Mutations in a minibinder against steroid delta-isomerase

The target is steroid delta-isomerase from the Bacteroidota/Chlorobiota group.

Target sequence: MKKLFLLCSMLGSFSLLAQKNSPTDLAQQQLKAYNQRNIEAFLEPYSDSVKVYEFPNKLMYKGKETMRKSYAEMFKSFPELNCTLKSRVVVGNTVIDEEKVFIKKGTPLIHAVAIYKIALGKIQEVYFISEK

Starting binder sequence: QSEEASRRFAEARERFKEELKNLPPAFRRLARMVLRAAESVEDAEVPEETLEALIELMEKMIEEAEKEEQ

Here is the predicted structure of the unmutated complex.
């Protein structure tokens, strides 16, 4: 039996395993986990060195561990927190989500935008749009 | 909306705006979103119940952020 034939088969399998979720899939995974308030599932699509900005270029924080602390406490403090996706635009490796956020009964839904930039199979940058 | 409710709301919003700078990173994004909503309500006619709910939300966010810092 020729060993070269087996090696090609293994390389093909490795390439398939290296293929991961699309930019849309990553954005959707973190949104779904947000609505479940599942902190580890929420973090999975993010790079360890993720950078989070206030649009256009004001750095808010960086690193998945800072993100873990921020969202874990938020999920614990607001057990009814829910983000509804209103629209999504995808251009290459950029995903733009228009969101309506529910926090507390009796308050208005909050209108927000998040911009995700994906590279190396992970979300590398987030830009939140806020008004002055 | 009553004059008293509107006054209490304006005071709560201004306190929240001042405290937002001192909130830990865990709450800053959400707090900005809440402040934005509170500011947009000021130009609209809303029920007194909505003003009261927003006051309570802003106060809860400050309280919870202070607990986490400790």
């Amino acid at each position: 039996m020729k060993k070269l034939f087996l090696l090609c088969s293994m390389l093909g399998s490795f390439s398939l395993l290296a293929q991961k979720n699309s930019p849309t899939d990553l954005a959707q995974q973190q949104l779904k986990a947000y609505n479940q308030r599942n902190i580890e599932a929420f973090l999975e699509p993010y790079s360890d060195s993720v950078k989070v900005y206030e649009f256009p270029n004001k750095l808010m924080y960086k690193g998945k561990e800072t993100m873990r602390k921020s969202y874990a406490e938020m999920f614990k403090s607001f057990p009814e927190l829910n983000c509804t996706l209103k629209s999504r635009v995808v251009v290459g490796n950029t995903v733009i989500d228009e969101e309506k956020v529910f926090i507390k009964k009796g308050t208005p839904l909050i209108h927000a935008v998040a911009i995700y930039k994906i590279a190396l199979g992970k979300i590398q940058e987030v830009y939140f749009i806020s008004e002055k | 909306q009553s004059e008293e409710a509107s006054r209490r709301f304006a005071e709560a919003r201004e306190r929240f705006k001042e405290e937002l700078k001192n909130l830990p990173p865990a709450f800053r994004r959400l707090a900005r979103m809440v402040l934005r909503a509170a500011e947009s309500v000021e130009d609209a006619e809303v029920p007194e119940e909505t003003l009261e709910a927003l006051i309570e939300l802003m106060e809860k966010m400050i309280e919870e952020a202070e607990k986490e810092e400790q």

All structures and binding outcomes here are computed predictions, not measurements.

The first variant, Phe27Asn in the binder's second helix, is expected to hurt binding. The phenylalanine rests against the target's Glu73 and Phe78, whereas with a small polar amide in its place the binder cannot be positioned reliably. The aromatic contact probably helps to seat the helix, and the starting design remains the current lead.

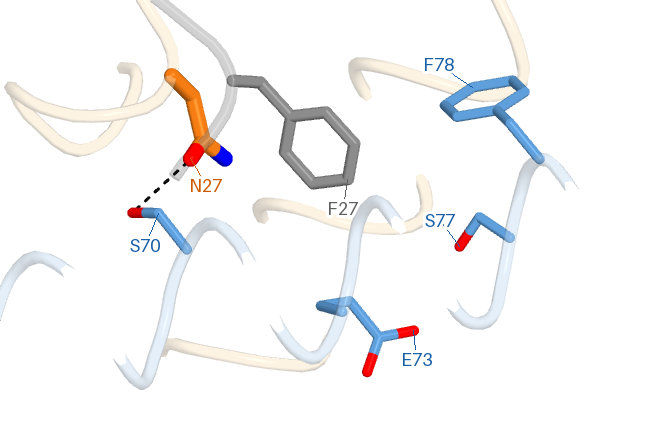
Phe27Asn, with the old side chain in gray, the new one in orange, and target residues Ser70, Glu73, Ser77 and Phe78 in blue. Each close-up shows one of several predicted models, with close polar atoms joined by dashes; a bond that most other predictions lack is treated as absent in the text.

Met33Gln, further along that helix, is expected to help greatly. Methionine touches the target's Val101 and Ile110; glutamine keeps Ile110 and hydrogen-bonds to the target's Ser130, so a polar tip on a similar stem seems to suit this spot. The start of the helix also resettles, bringing binder Pro24, Pro25 and Ala26 against target Ser70, Thr66 and Tyr61, respectively, while binder Arg29 loses its salt bridge to target Glu99. This variant becomes the current lead, and Gln33 is carried forward.

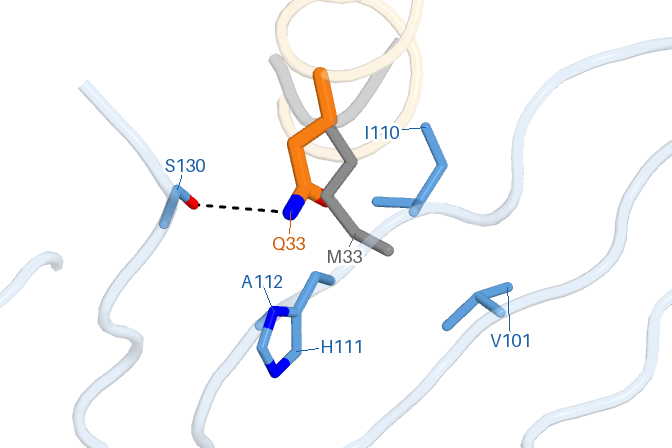
Met33Gln with target residues Val101, Ile110, His111, Ala112 and Ser130.

Ala37Val is expected to hurt badly. The alanine, also in the second helix, grazes the target's Pro108 and Ile110, but valine finds no stable partner, and binder Gln33 no longer rests on target Ser130. The branched side chain may fit poorly here or weaken the helix.

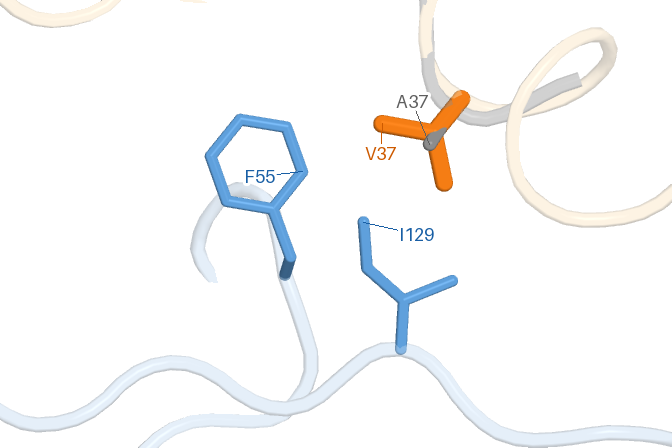
Ala37Val, with the old binder laid onto the new pose, and target residues Phe55 and Ile129.

Ala26Trp, too, is expected to hurt greatly. Alanine nestles against the target's Tyr61 and Tyr71. Tryptophan keeps the backbone hydrogen bond to target Ser70 but lies against Ser70 and Glu73 instead of the tyrosines, and binder Pro24 and Pro25 lose contacts. The niche apparently holds a methyl group but not an indole.

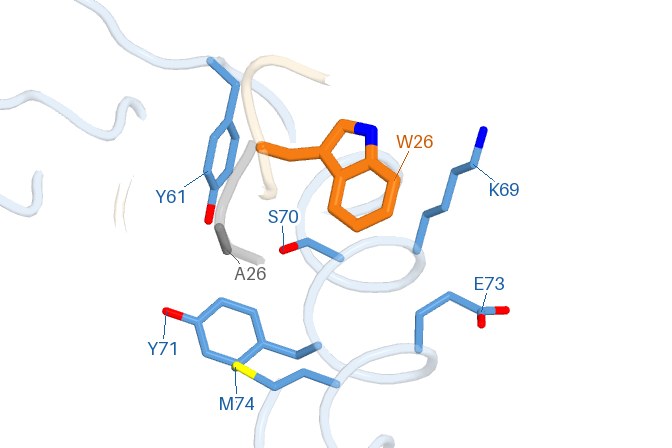
Ala26Trp among target residues including Tyr61, Ser70, Tyr71 and Glu73.

With Phe27Thr, the expectation is that binding is badly hurt. In the current lead, the ring spans the target's Glu73, Met74, Ser77 and Phe78, while threonine only brushes Ser70 and Met74. It is probably too short to cover this patch.

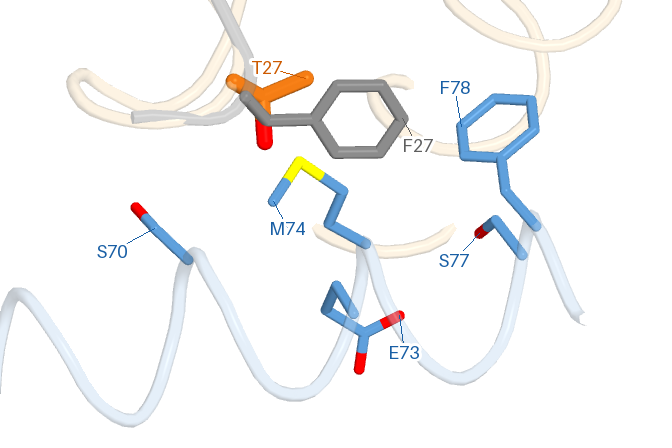
Phe27Thr with target residues Ser70, Glu73, Met74, Ser77 and Phe78.

In the binder's third helix, Leu54Ser is expected to hurt severely. Leucine leans on Thr107 and Pro108 in a target loop that serine hardly reaches. The likely cost is lost nonpolar packing, and contacts at the start of the second helix shift as well.

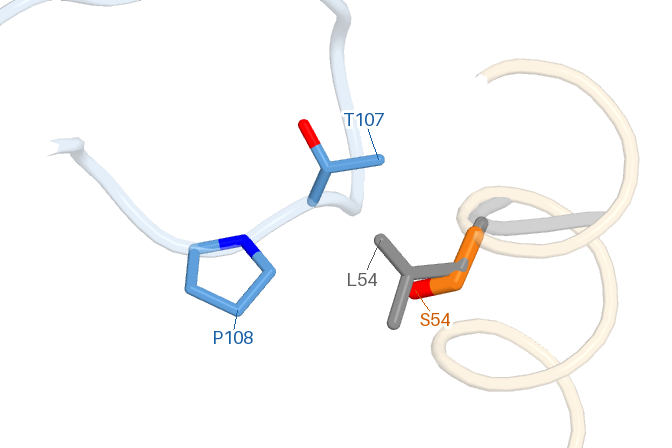
Leu54Ser beside the target's Thr107 and Pro108.

Glu68Met, near the end of the third helix, is expected to hurt a great deal. Glutamate forms a salt bridge with the target's Lys69 while lying near the like-charged Glu73. Methionine touches Glu73 without repulsion but forfeits the bridge, which suggests that the attraction matters more.

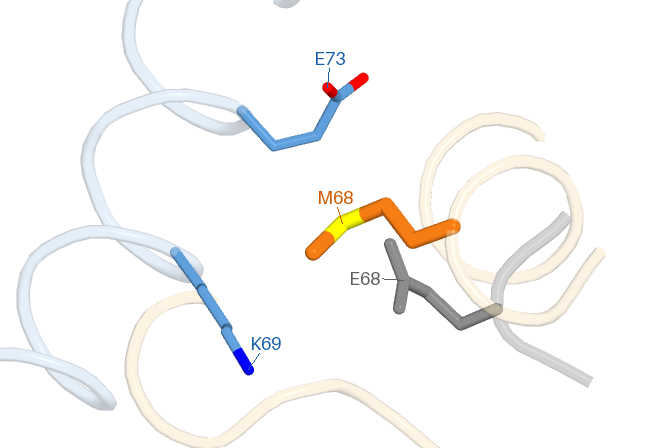
Glu68Met with the target's Lys69 and Glu73.

One turn earlier, Glu64Phe is also expected to hurt greatly. This glutamate contacts the target's Ser77 and sits near Glu73. Although phenylalanine removes the like charge, the variant has no dependable modelled placement, so no new contacts are available to explain the loss.

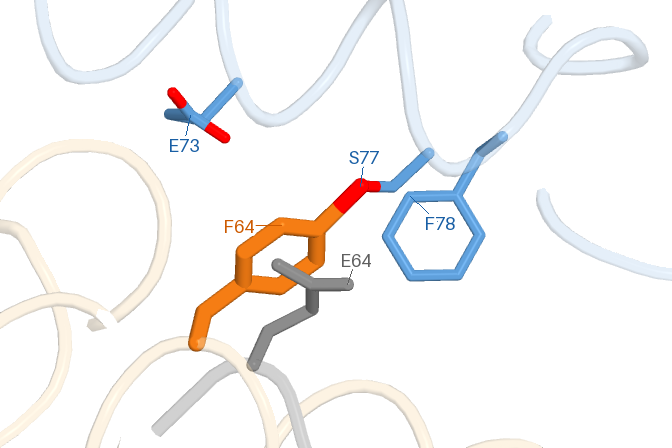
Glu64Phe and target residues Glu73, Ser77 and Phe78.

The conservative mutation Met61Leu is expected to hurt badly. Both side chains reach from the third helix to the target's Phe78, so the local contacts do not explain the result. Elsewhere, binder Gln33 loses its packing against target Ser130, perhaps because the branched leucine shifts the fit.

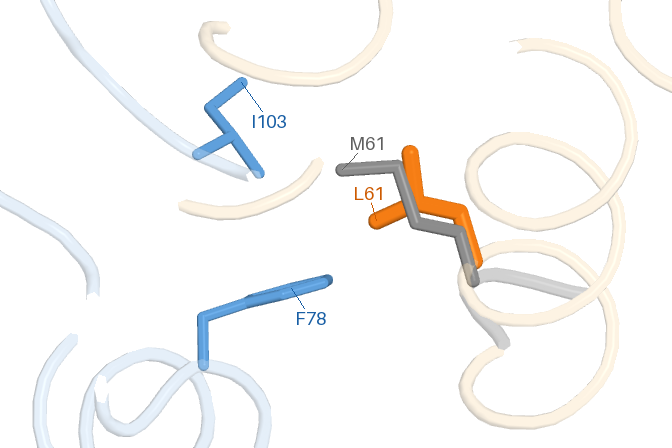
Met61Leu near the target's Phe78 and Ile103.

Glu64Ile is expected to hurt. Isoleucine meets the target's Glu73 rather than Ser77, and binder Phe27 also loses touch with that serine. Both hydrophobic replacements fare worse than glutamate, so position 64 may prefer a polar side chain despite the nearby negative charge.

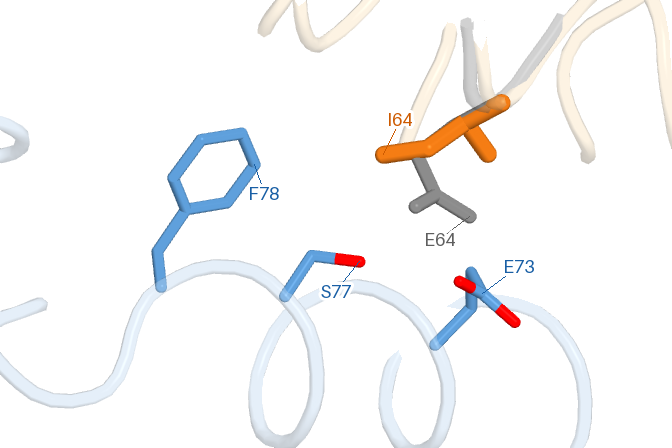
Glu64Ile with target residues Glu73, Ser77 and Phe78.

Lys60Tyr, in the third helix, is expected to hurt severely. Tyrosine retains lysine's contacts with target Ser77 and Phe78 and adds a hydrogen bond to the Ser77 backbone. However, binder Ala26 loses its contact with target Tyr61 and its backbone hydrogen bond to Ser70. The local gain seems to come at the expense of the second helix.

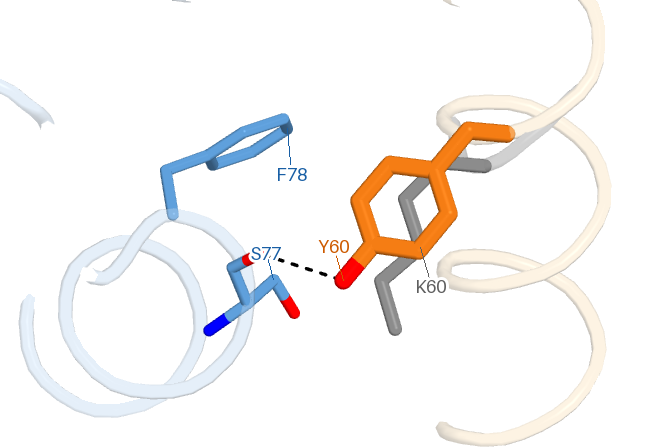
Lys60Tyr beside the target's Ser77 and Phe78.

Ala53Ser is expected to be neutral. Either residue sits against Gly106 in the target's loop, suggesting that this third-helix position has room for a hydroxyl but little use for it. The current lead keeps alanine.

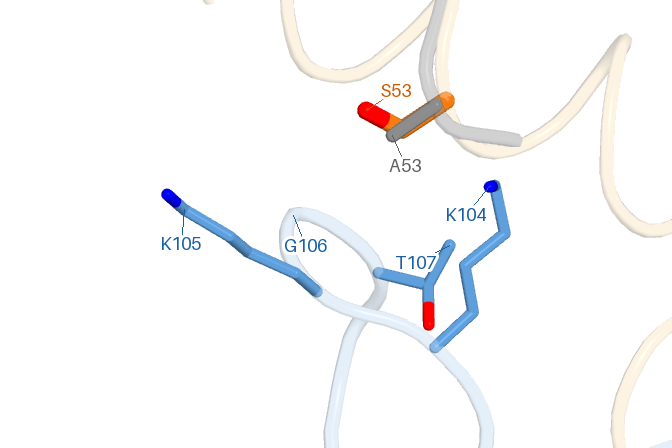
Ala53Ser with the target loop from Lys104 to Thr107.

Back in the second helix, Arg36Ser is expected to hurt greatly. Arginine only skims the target's Glu131, and serine only skims Lys132, which explains little. Farther away, binder Pro25 and Ala26 part from target Thr66 and Tyr61, so the cost may lie in a changed seating of the helix.

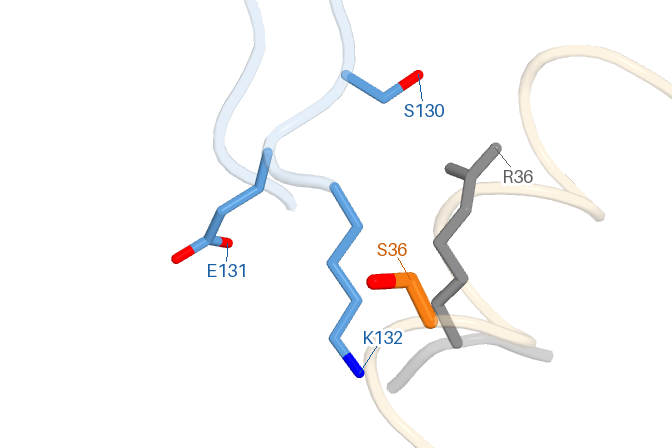
Arg36Ser with target residues Ser130, Glu131 and Lys132.

Val34Tyr is expected to hurt by a wide margin. Valine lightly touches the target's Ile103 and Ile110; tyrosine presses against both, reaches Thr107 and hydrogen-bonds to the Pro108 backbone. Yet binder Leu57 loses target Ile103, and binder Pro25 and Ala26 lose target Thr66 and Tyr61. The large ring may act as a wedge that displaces existing contacts.

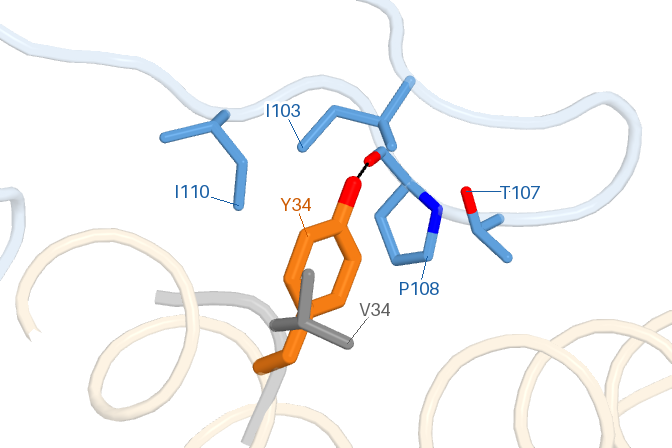
Val34Tyr among target residues Ile103, Thr107, Pro108 and Ile110.

Arg36Asn is likewise expected to hurt badly. Asparagine exchanges arginine's faint contact with target Glu131 for a firmer one with Lys132. As with serine, binder Pro25 and Ala26 leave target Thr66 and Tyr61, hinting that short polar residues here do not hold the helix in place.

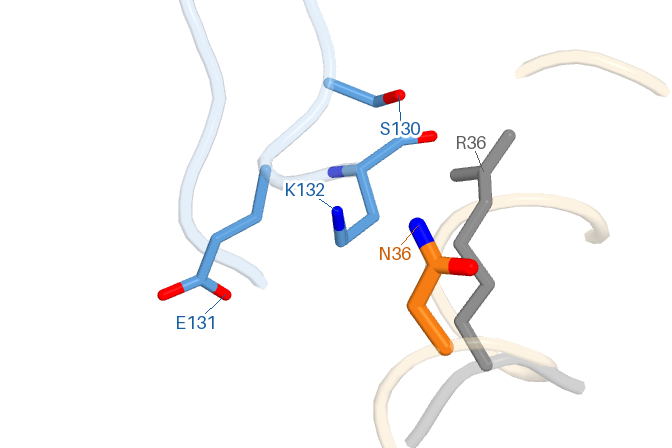
Arg36Asn near the target's Ser130, Glu131 and Lys132.

Phe27Leu is expected to hurt greatly. Leucine preserves the hydrophobic contacts with target Met74 and Phe78 but gives up Glu73 and Ser77. Taken with the asparagine and threonine variants, this implies that the site favors the breadth of an aromatic ring as well as its nonpolar character.

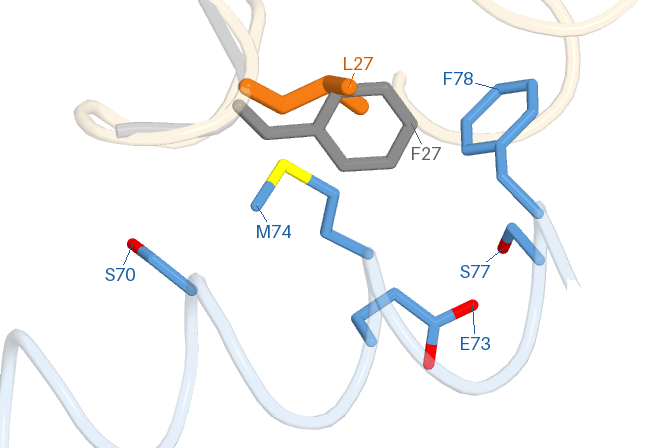
Phe27Leu with target residues Ser70, Glu73, Met74, Ser77 and Phe78.

For Ala53Lys, binding is expected to be severely hurt. Alanine lies against target Gly106, whereas the lysine variant settles into no trustworthy arrangement. Since serine is tolerated, the cause may be lysine's length, or its charge near the target's Lys104 and Lys105.

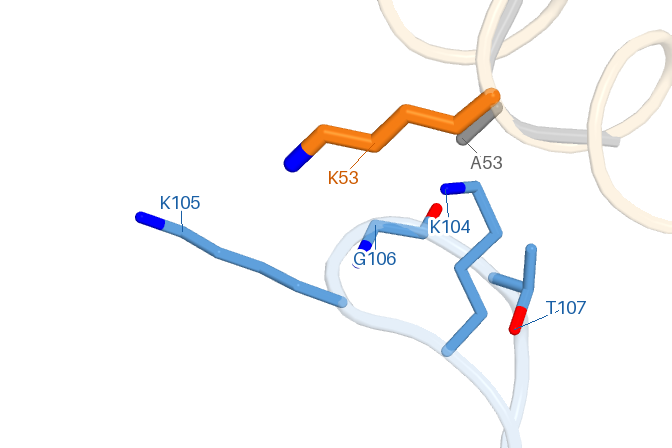
Ala53Lys, with the variant laid onto the earlier design's pose, and target residues Lys104 to Thr107.

Arg36Tyr is expected to help. Where arginine scarcely reaches the target's Glu131, tyrosine lies against both Glu131 and Lys132, without the distant losses seen with serine and asparagine. Its ring plausibly offers a broad surface to the aliphatic parts of these charged residues. This variant becomes the current lead.

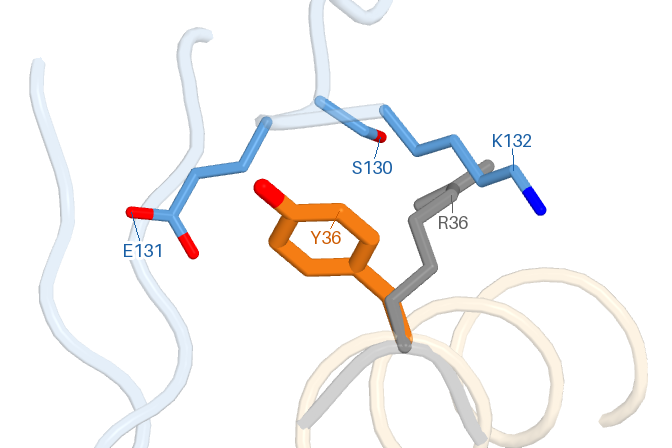
Arg36Tyr with target residues Ser130, Glu131 and Lys132.

The best design overall carries Met33Gln and Arg36Tyr and is predicted to bind far better than the starting design.

Final binder sequence: QSEEASRRFAEARERFKEELKNLPPAFRRLARQVLYAAESVEDAEVPEETLEALIELMEKMIEEAEKEEQ

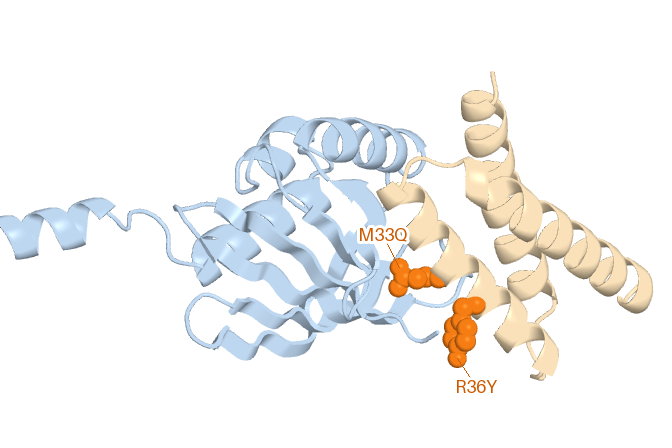
The final complex, with the target in pale blue, the binder in pale orange, and binder side chains Gln33 and Tyr36 as orange spheres.

The predictions favor a binder that meets this target with two helices. On the second helix, they favor a small Ala26 against the target's Tyr61 and Tyr71, an aromatic Phe27 over its Met74 and Phe78, a polar-tipped Gln33 by its Ile110 and Ser130, and an aromatic Tyr36 along its Glu131 and Lys132. On the third, they favor alanine or serine at position 53 beside target Gly106, a nonpolar Leu54 on target Thr107 and Pro108, flexible Lys60 and Met61 at target Phe78, a polar Glu64 at target Ser77, and an acidic Glu68 paired with target Lys69.

The predictions argue against extra bulk at binder positions 26, 34 and 37, lysine at 53, smaller side chains at 27 and 54, short polar ones at 36, and hydrophobic replacements for Glu64 or Glu68. They also disfavor new local contacts that pull binder Pro25 and Ala26 away from the target's Thr66 and Tyr61.